# Fitting a minibinder to a helical surface of ESD4

The surface this binder covers lies mainly along the last helix in the target sequence and its short tail, where hydrophobic side chains sit among charged ones. The target is the ubiquitin-like-specific protease ESD4 of Ananas comosus, possibly a single domain of it. All structures and binding effects described here are computed rather than measured, and may be mistaken.

Target sequence: MAFVSSDVINAYQNLLKEAEGDKCIYTTSFLYQTLGTAMSPEMFLVDITQERINEAKYWFIPLFDFEHWHLLAVDLQGGKYLHLSSIKNPKYNAGFEKACKFIGNYLQEHFSDLFGRRGTRPVDWEMINLEDIPMQDQSNDCAIFLLAYEEYLQKGRNLDFCQKDMTRRRGEIAAEFLRLFDT

Starting binder, 73 residues: QVETLKEEMRKAKNDPDAALKLAERLQKLYDKDPEGFRELYDELAKANPKNAEAFSAAVFALGPFAYDPYRRR

Here is the predicted structure of the unmutated complex.
Amino acid sequence: MAFVSSDVINAYQNLLKEAEGDKCIYTTSFLYQTLGTAMSPEMFLVDITQERINEAKYWFIPLFDFEHWHLLAVDLQGGKYLHLSSIKNPKYNAGFEKACKFIGNYLQEHFSDLFGRRGTRPVDWEMINLEDIPMQDQSNDCAIFLLAYEEYLQKGRNLDFCQKDMTRRRGEIAAEFLRLFDT
Amino acid sequence: QVETLKEEMRKAKNDPDAALKLAERLQKLYDKDPEGFRELYDELAKANPKNAEAFSAAVFALGPFAYDPYRRR
Repeated sequence: MAFVSSDVINAYQNLLKEAEGDKCIYTTSFLYQTLGTAMSPEMFLVDITQERINEAKYWFIPLFDFEHWHLLAVDLQGGKYLHLSSIKNPKYNAGFEKACKFIGNYLQEHFSDLFGRRGTRPVDWEMINLEDIPMQDQSNDCAIFLLAYEEYLQKGRNLDFCQKDMTRRRGEIAAEFLRLFDT
Repeated sequence: QVETLKEEMRKAKNDPDAALKLAERLQKLYDKDPEGFRELYDELAKANPKNAEAFSAAVFALGPFAYDPYRRR
């Protein structure tokens, strides 16, 4: 099976957002791609209001490093940064930490009243590499794992999928996109 | 040719196995004949750009490559 493009990730995140309402915040893969460049990442954050930050369960940010898709899930209610990667390798930690620092500074700068009332500072939140999560085999399924992490977390489900589910999930994703045809 | 493709896409909307097989076949077309694939994309886009977007997204859910989103075209 082949690697999934950023366009597929971004399009499917829109379907997840529409299916479940505003339970979670989904940021395009473009945000992470702009960190450390001349482009301003804040252009991908214009829709984020204090009401959304206050009410959302998670804020999902796709990460891409060393030809691998991995995920930052900001636990907005619990005050922590969760790293979900279907490949366990410390080399992905630097990208996760870079994204956490950007998001923490953004939340502290723009929503200080909210988090002040909660008695917490986003810049101080714990960064956690989740360990007991589904892992891929030697495959190109990292983006499909990323989307599964998002979907299951959004639904409050235990992450009980595995590598054997990825072919079926690719077909389900393709069928969902095809439902947009002729609408 | 395009009308046959449209009918196959309509049938696969609720059939993940058929959607997977269709996407794999179209990915092979892209690999073998990228200009032919682009012609199908452009033909779908003439009537409704959303149809071309749905087609492309479905095909590349199974695609061979990770792409830099700023380098698409």

Initially, binder residues K6, M9, R10, K13, N51 and A54 gather around target F181, while binder helices 2 and 4 lie against the target helix. Each trial changes the binder and is compared with the baseline, the best design so far.

## 1. A19->L

A19, in helix 2, rests against target A174 and A175. The prediction places A19->L about level with the baseline, and it is not kept. The binder shifts, and leucine meets target A175, L178 and R179. Binder L22 gains contact with target L178 while R10 loses its salt bridge to target D182, so gains and losses may cancel.

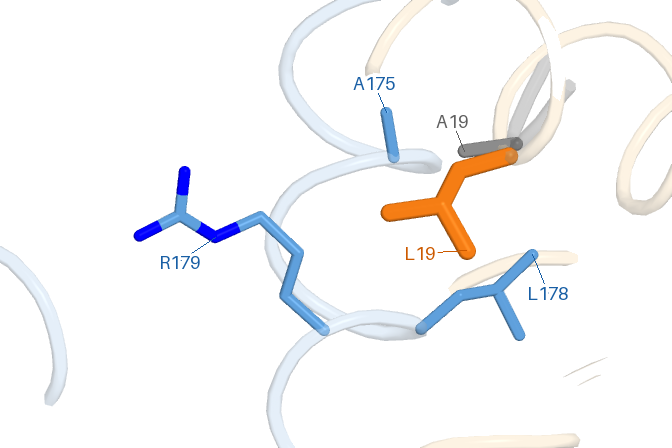
A19->L with target A175, L178 and R179 in blue, the old side chain gray and the new orange, and the old binder laid onto the new pose. Each close-up shows one of several predicted models, with close polar atoms joined by dashes; some don't hold up in repeat predictions, and the text doesn't count them.

## 2. A61->Q and P69->E

The backbone of A61, in helix 4, hydrogen-bonds to target R170; loop residue P69 has no steady partner. With both changes in place, the target is predicted to be engaged far worse than by the baseline. No reliable binding geometry emerges. Glutamine may be too long for so close an approach, but the changes cannot be separated.

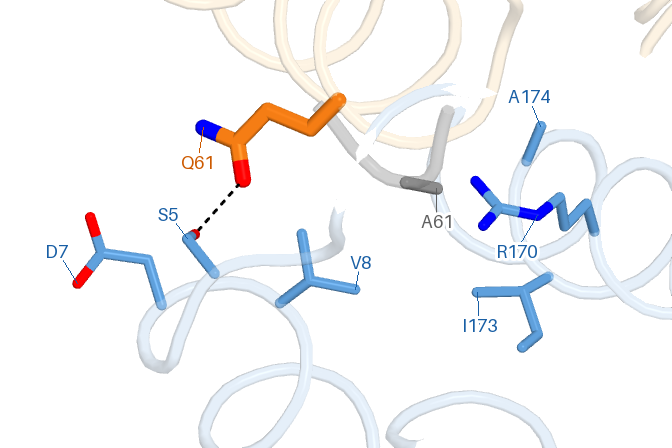
A61->Q with target S5, D7, V8, R170, I173 and A174.

## 3. K13->L and P64->I

Loop residue K13 lies across target L178, R179 and F181, hydrogen-bonding to R179 and the F181 backbone; P64, also in a loop, grazes target A2. Once both changes are introduced, the modelled interaction weakens. The binder's placement becomes uncertain. Leucine cannot make lysine's side-chain hydrogen bond, a plausible cost, although replacing the proline could also matter.

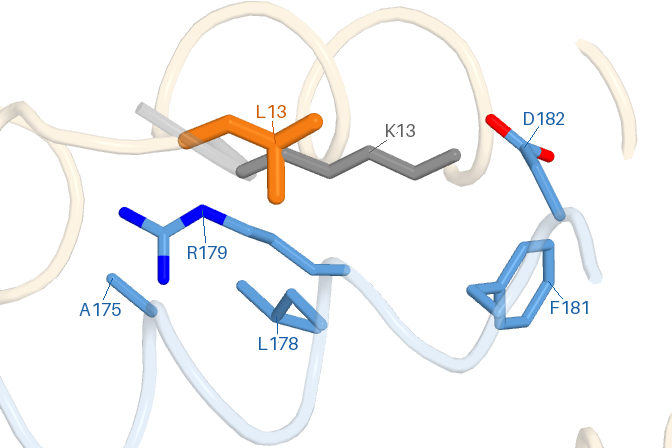
K13->L with target A175, L178, R179, F181 and D182.

## 4. A12->L

A12, in helix 1, only brushes target A175 and L178. Computation places A12->L far below the baseline. Without a dependable pose there are no new contacts to examine, but the position may lack room for leucine.

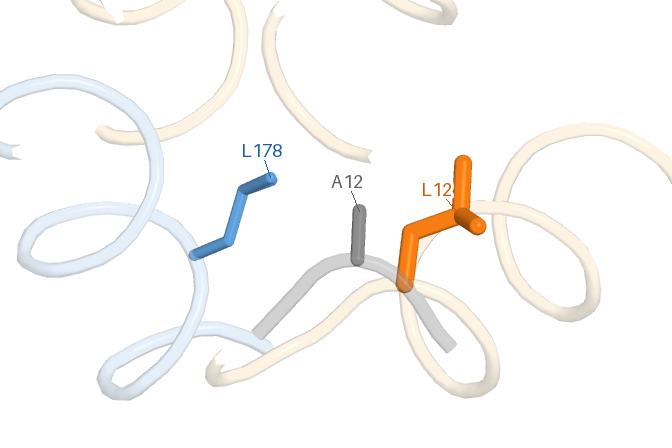
A12->L beside target L178.

## 5. F60->N

F60, in helix 4, makes glancing contact with target V4 and V8. With F60->N in place, predicted engagement is better than the baseline's, and the change is carried forward. In a shifted pose, asparagine touches target V8 and hydrogen-bonds to the side chain and backbone of target S5. Binder G63 gains a backbone hydrogen bond with target A2, while L62 loses its packing against target R170. A small polar group probably suits this edge better than an underused aromatic ring.

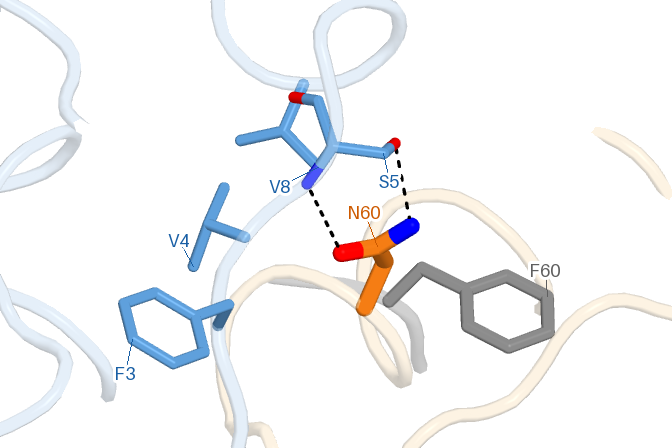
F60->N with target F3, V4, S5 and V8.

## 6. K6->P and A57->G

K6, in helix 1, leans on target F181, and A57, in helix 4, on target F177. Once these changes are made, the predicted interaction weakens. Proline still meets F181, but glycine hardly reaches F177, and binder G63 loses its bond with target A2. Both new residues tend to destabilize helices, so either could be responsible.

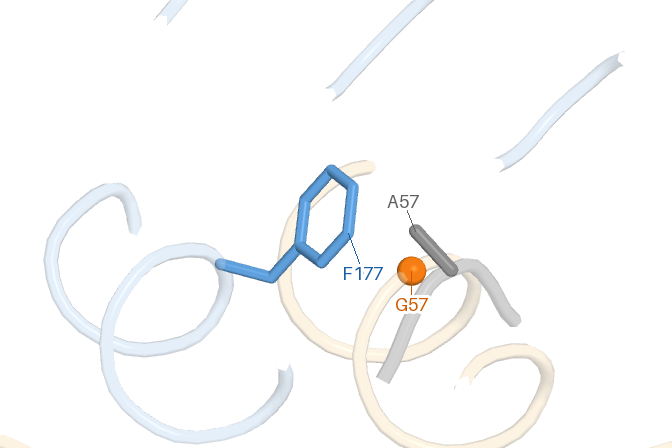
A57->G beside target F177.

## 7. N14->G and L62->A

In the baseline, loop residue N14 only skims target R179, and L62, in helix 4, rests on target A174. The prediction puts this pair far above the baseline, and both are kept. G14 forms a backbone-to-backbone hydrogen bond with target A175, while A62 lightly touches target R170 and A174. Binder P16 and A19 gain packing against target A175 and A174, respectively. Glycine's flexibility and reduced bulk at position 62 may let the binder settle closer, though neither can be credited alone.

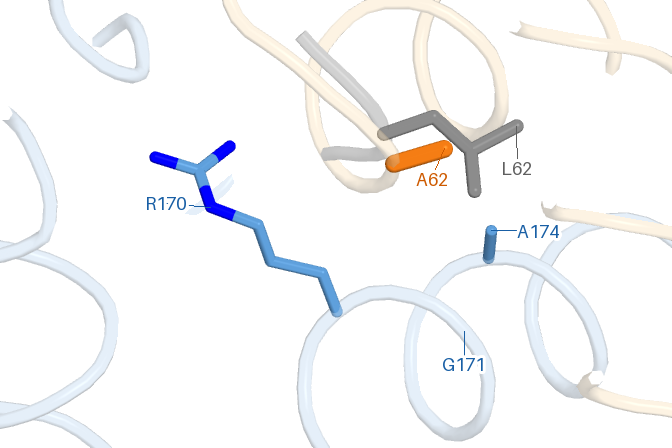
L62->A with target R170, G171 and A174.

## 8. P16->Y and A57->E

P16, in helix 2, covers target G171, E172 and A175; A57 contacts target F177. With both replaced, the target is expected to be engaged far worse than by the baseline. Tyrosine loses G171, glutamate retains F177, and binder G14 loses its backbone bond. A bulky ring may disturb the neighbouring loop, and a charge beside F177 could add a penalty.

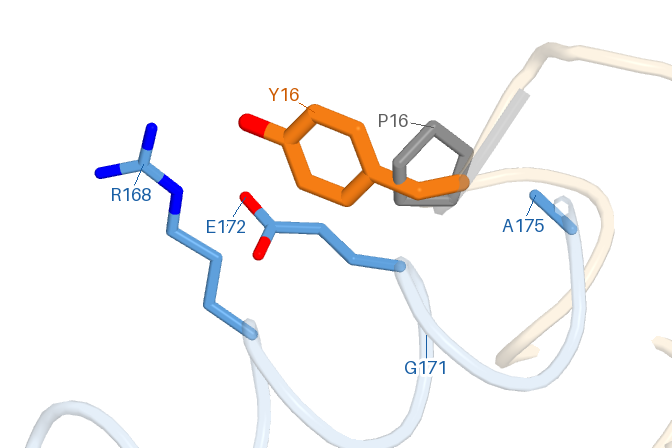
P16->Y with target R168, G171, E172 and A175.

## 9. P16->E

Here P16, seated on target G171, E172 and A175, changes alone. Once glutamate is introduced, the computed interaction weakens. It keeps G171 and E172 but loses A175, and brings its negative charge close to that of E172. Repulsion and lost packing probably both contribute.

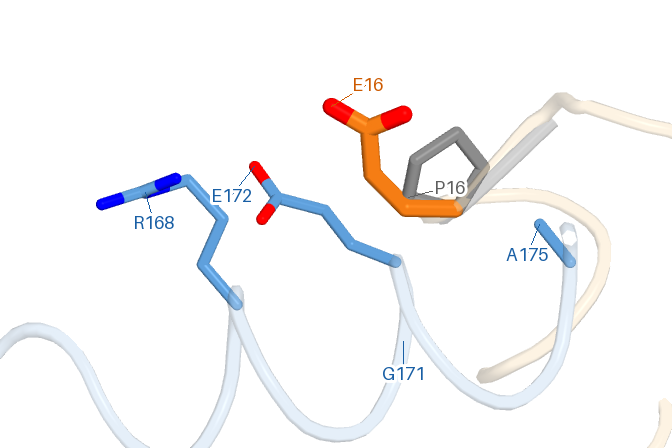
P16->E with target R168, G171, E172 and A175.

## 10. L20->F

L20, in helix 2, lies against target T167 and G171. Modelling places L20->F below the baseline. The ring additionally reaches target R170, as does a hydrogen bond from the binder's G63 backbone, but G14's bond with target A175 disappears. The extra bulk may compromise the loop's fit.

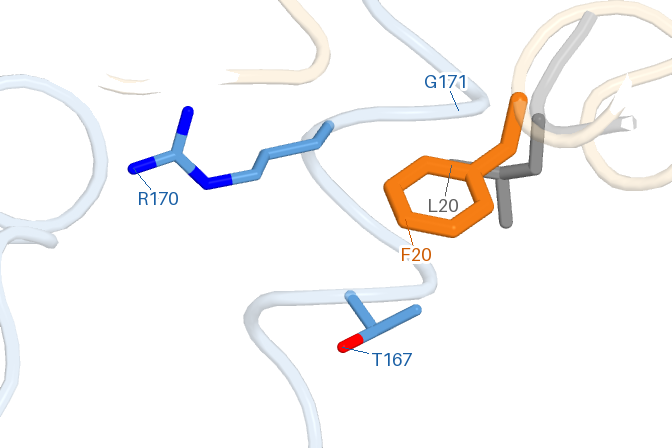
L20->F with target T167, R170 and G171.

## 11. A57->I

A57 presents its methyl group to target F177. With A57->I in place, predicted engagement is worse than the baseline's. Isoleucine keeps F177 and adds target V8 and A11, while binder A61 trades F177 for V8. The branched side chain may push helix 4 out of a better arrangement.

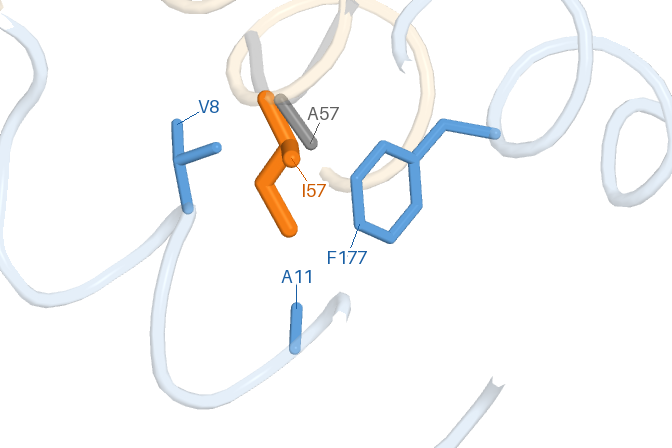
A57->I with target V8, A11 and F177.

## 12. G14->W and P16->Y

G14 bonds to the backbone of target A175, and P16 spans target G171, E172 and A175. Once both aromatics are introduced, the modelled interaction weakens sharply. Tryptophan rests on target R179 without the A175 bond, and tyrosine loses G171. Binder Y16 and the K13 backbone gain hydrogen bonds to R179, which apparently cannot compensate for the lost close fit.

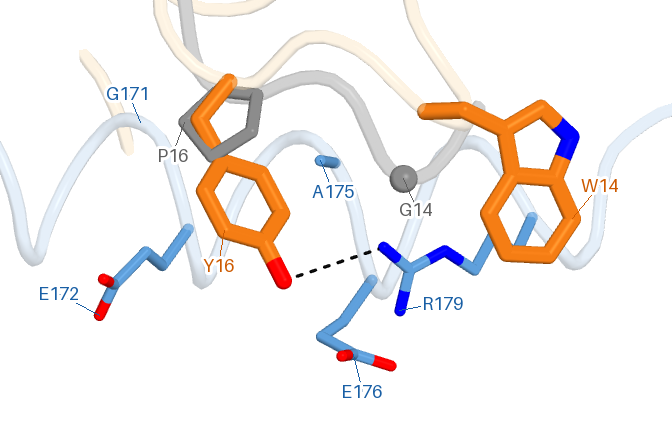
G14->W and P16->Y with target G171, E172, A175, E176 and R179.

## 13. A12->F

A12 has only marginal contact with target A175 and L178. The prediction ranks A12->F far below the baseline. Phenylalanine packs against both, but binder K6 and R10 lose target F181, and M9 loses target L178. The ring probably wedges helix 1 away, consistent with the result for leucine here.

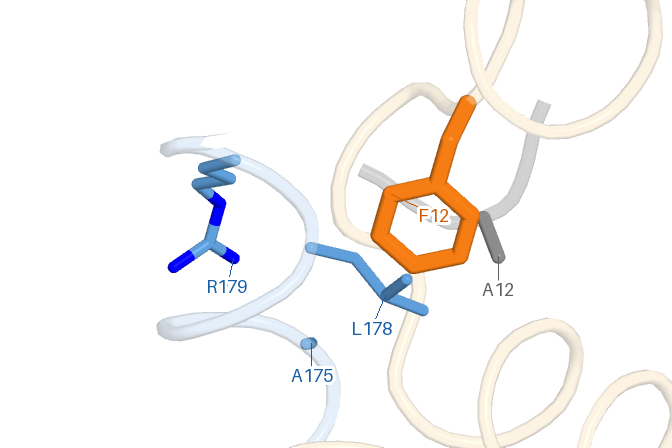
A12->F with target A175, L178 and R179.

## 14. P16->S and N51->R

P16 sits on target G171, E172 and A175; N51, in helix 4, touches target F181 and hydrogen-bonds to the target's D182 backbone. With both changes in place, computed engagement is far worse than the baseline's. Arginine preserves asparagine's contacts, but serine loses A175, and binder R10 and K13 let go of F181. This loosening may explain the decline, whichever change causes it.

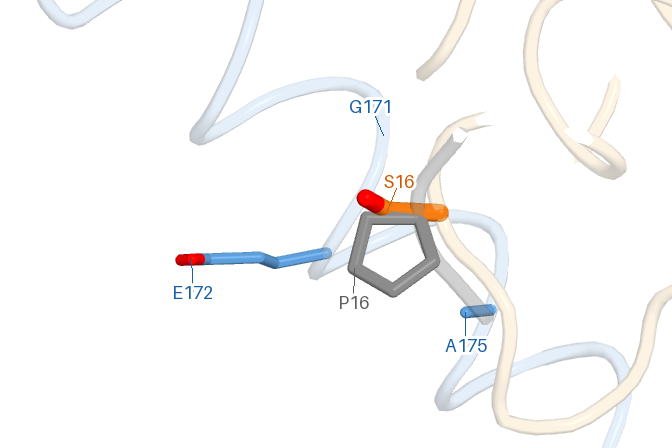
P16->S with target G171, E172 and A175.

## 15. N51->D

N51, which contacts target F181 and the D182 backbone, now changes alone. Once aspartate is introduced, the predicted interaction strengthens, and this design becomes the baseline. The same contacts persist, now with a like charge near target D182, so they do not explain the gain.

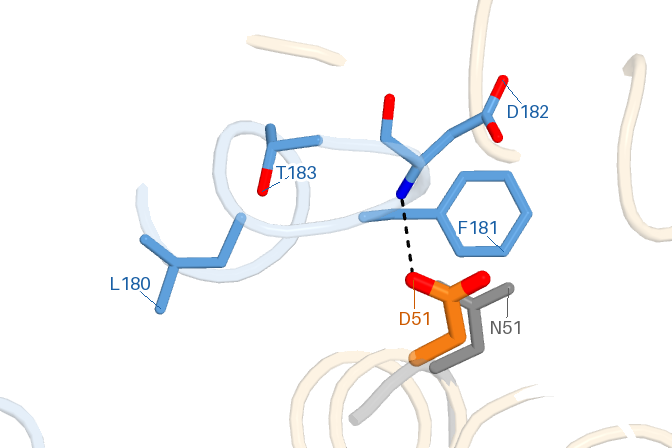
N51->D with target L180, F181, D182 and T183.

## 16. K6->N and A62->S

K6 rests on target F181, while A62 grazes target M1, R170 and A174. Computation places the pair far below the baseline. Both new residues keep those contacts. However, binder R10 and D51 gain bonds to the backbone of target T183, R10 loses its salt bridge to target D182, and binder A54 leaves F181. Rearrangement around the tail may be the cost, but neither change is isolated.

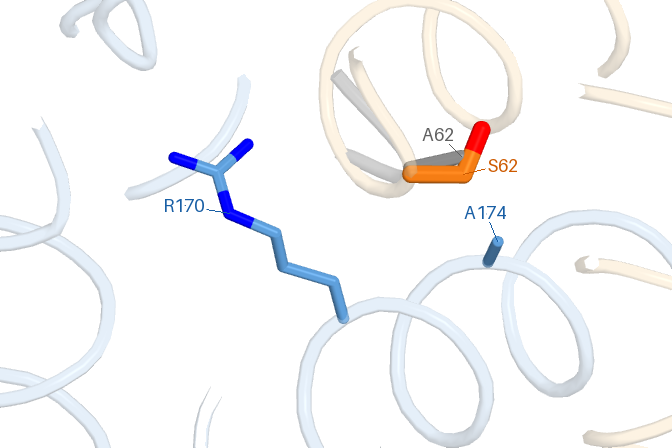
A62->S with target R170 and A174.

## The resulting design

The best design comes from trial 15 and carries N14->G, N51->D, F60->N and L62->A. It is predicted to bind far better than the start, with a confidently modelled interface.

Final sequence: QVETLKEEMRKAKGDPDAALKLAERLQKLYDKDPEGFRELYDELAKANPKDAEAFSAAVNAAGPFAYDPYRRR

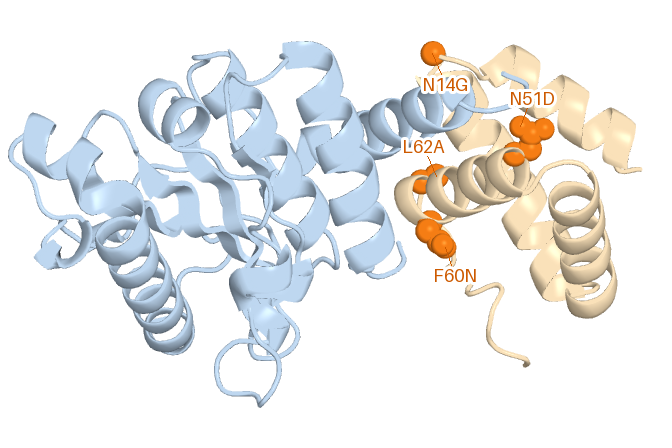
The final complex, with the target pale blue, the binder pale orange and side chains that differ from the start as orange spheres.

## What this target wants from a binder

The predictions favor enclosing target L178 and F181 with nonpolar surface from binder M9, A54 and A58 and the long side chains of K6, R10 and K13. Polar links border this patch: R10 pairs with target D182, while K13 and D51 hydrogen-bond to the tail's backbone. Aspartate is preferred to asparagine at binder position 51. Asparagine is preferred to phenylalanine at 60, although its bonds to target S5 are not evident in the final model.

Along the target helix, the predictions favor compact binder residues: glycine at 14 together with alanine at 62, proline at 16, leucine over phenylalanine at 20, and alanines at 57 and 61 against target F177. They disfavor bulk at binder positions 12, 16 and 57, negative charge beside target E172, and added contacts that come at the expense of G14's backbone bond or the packing around target F181.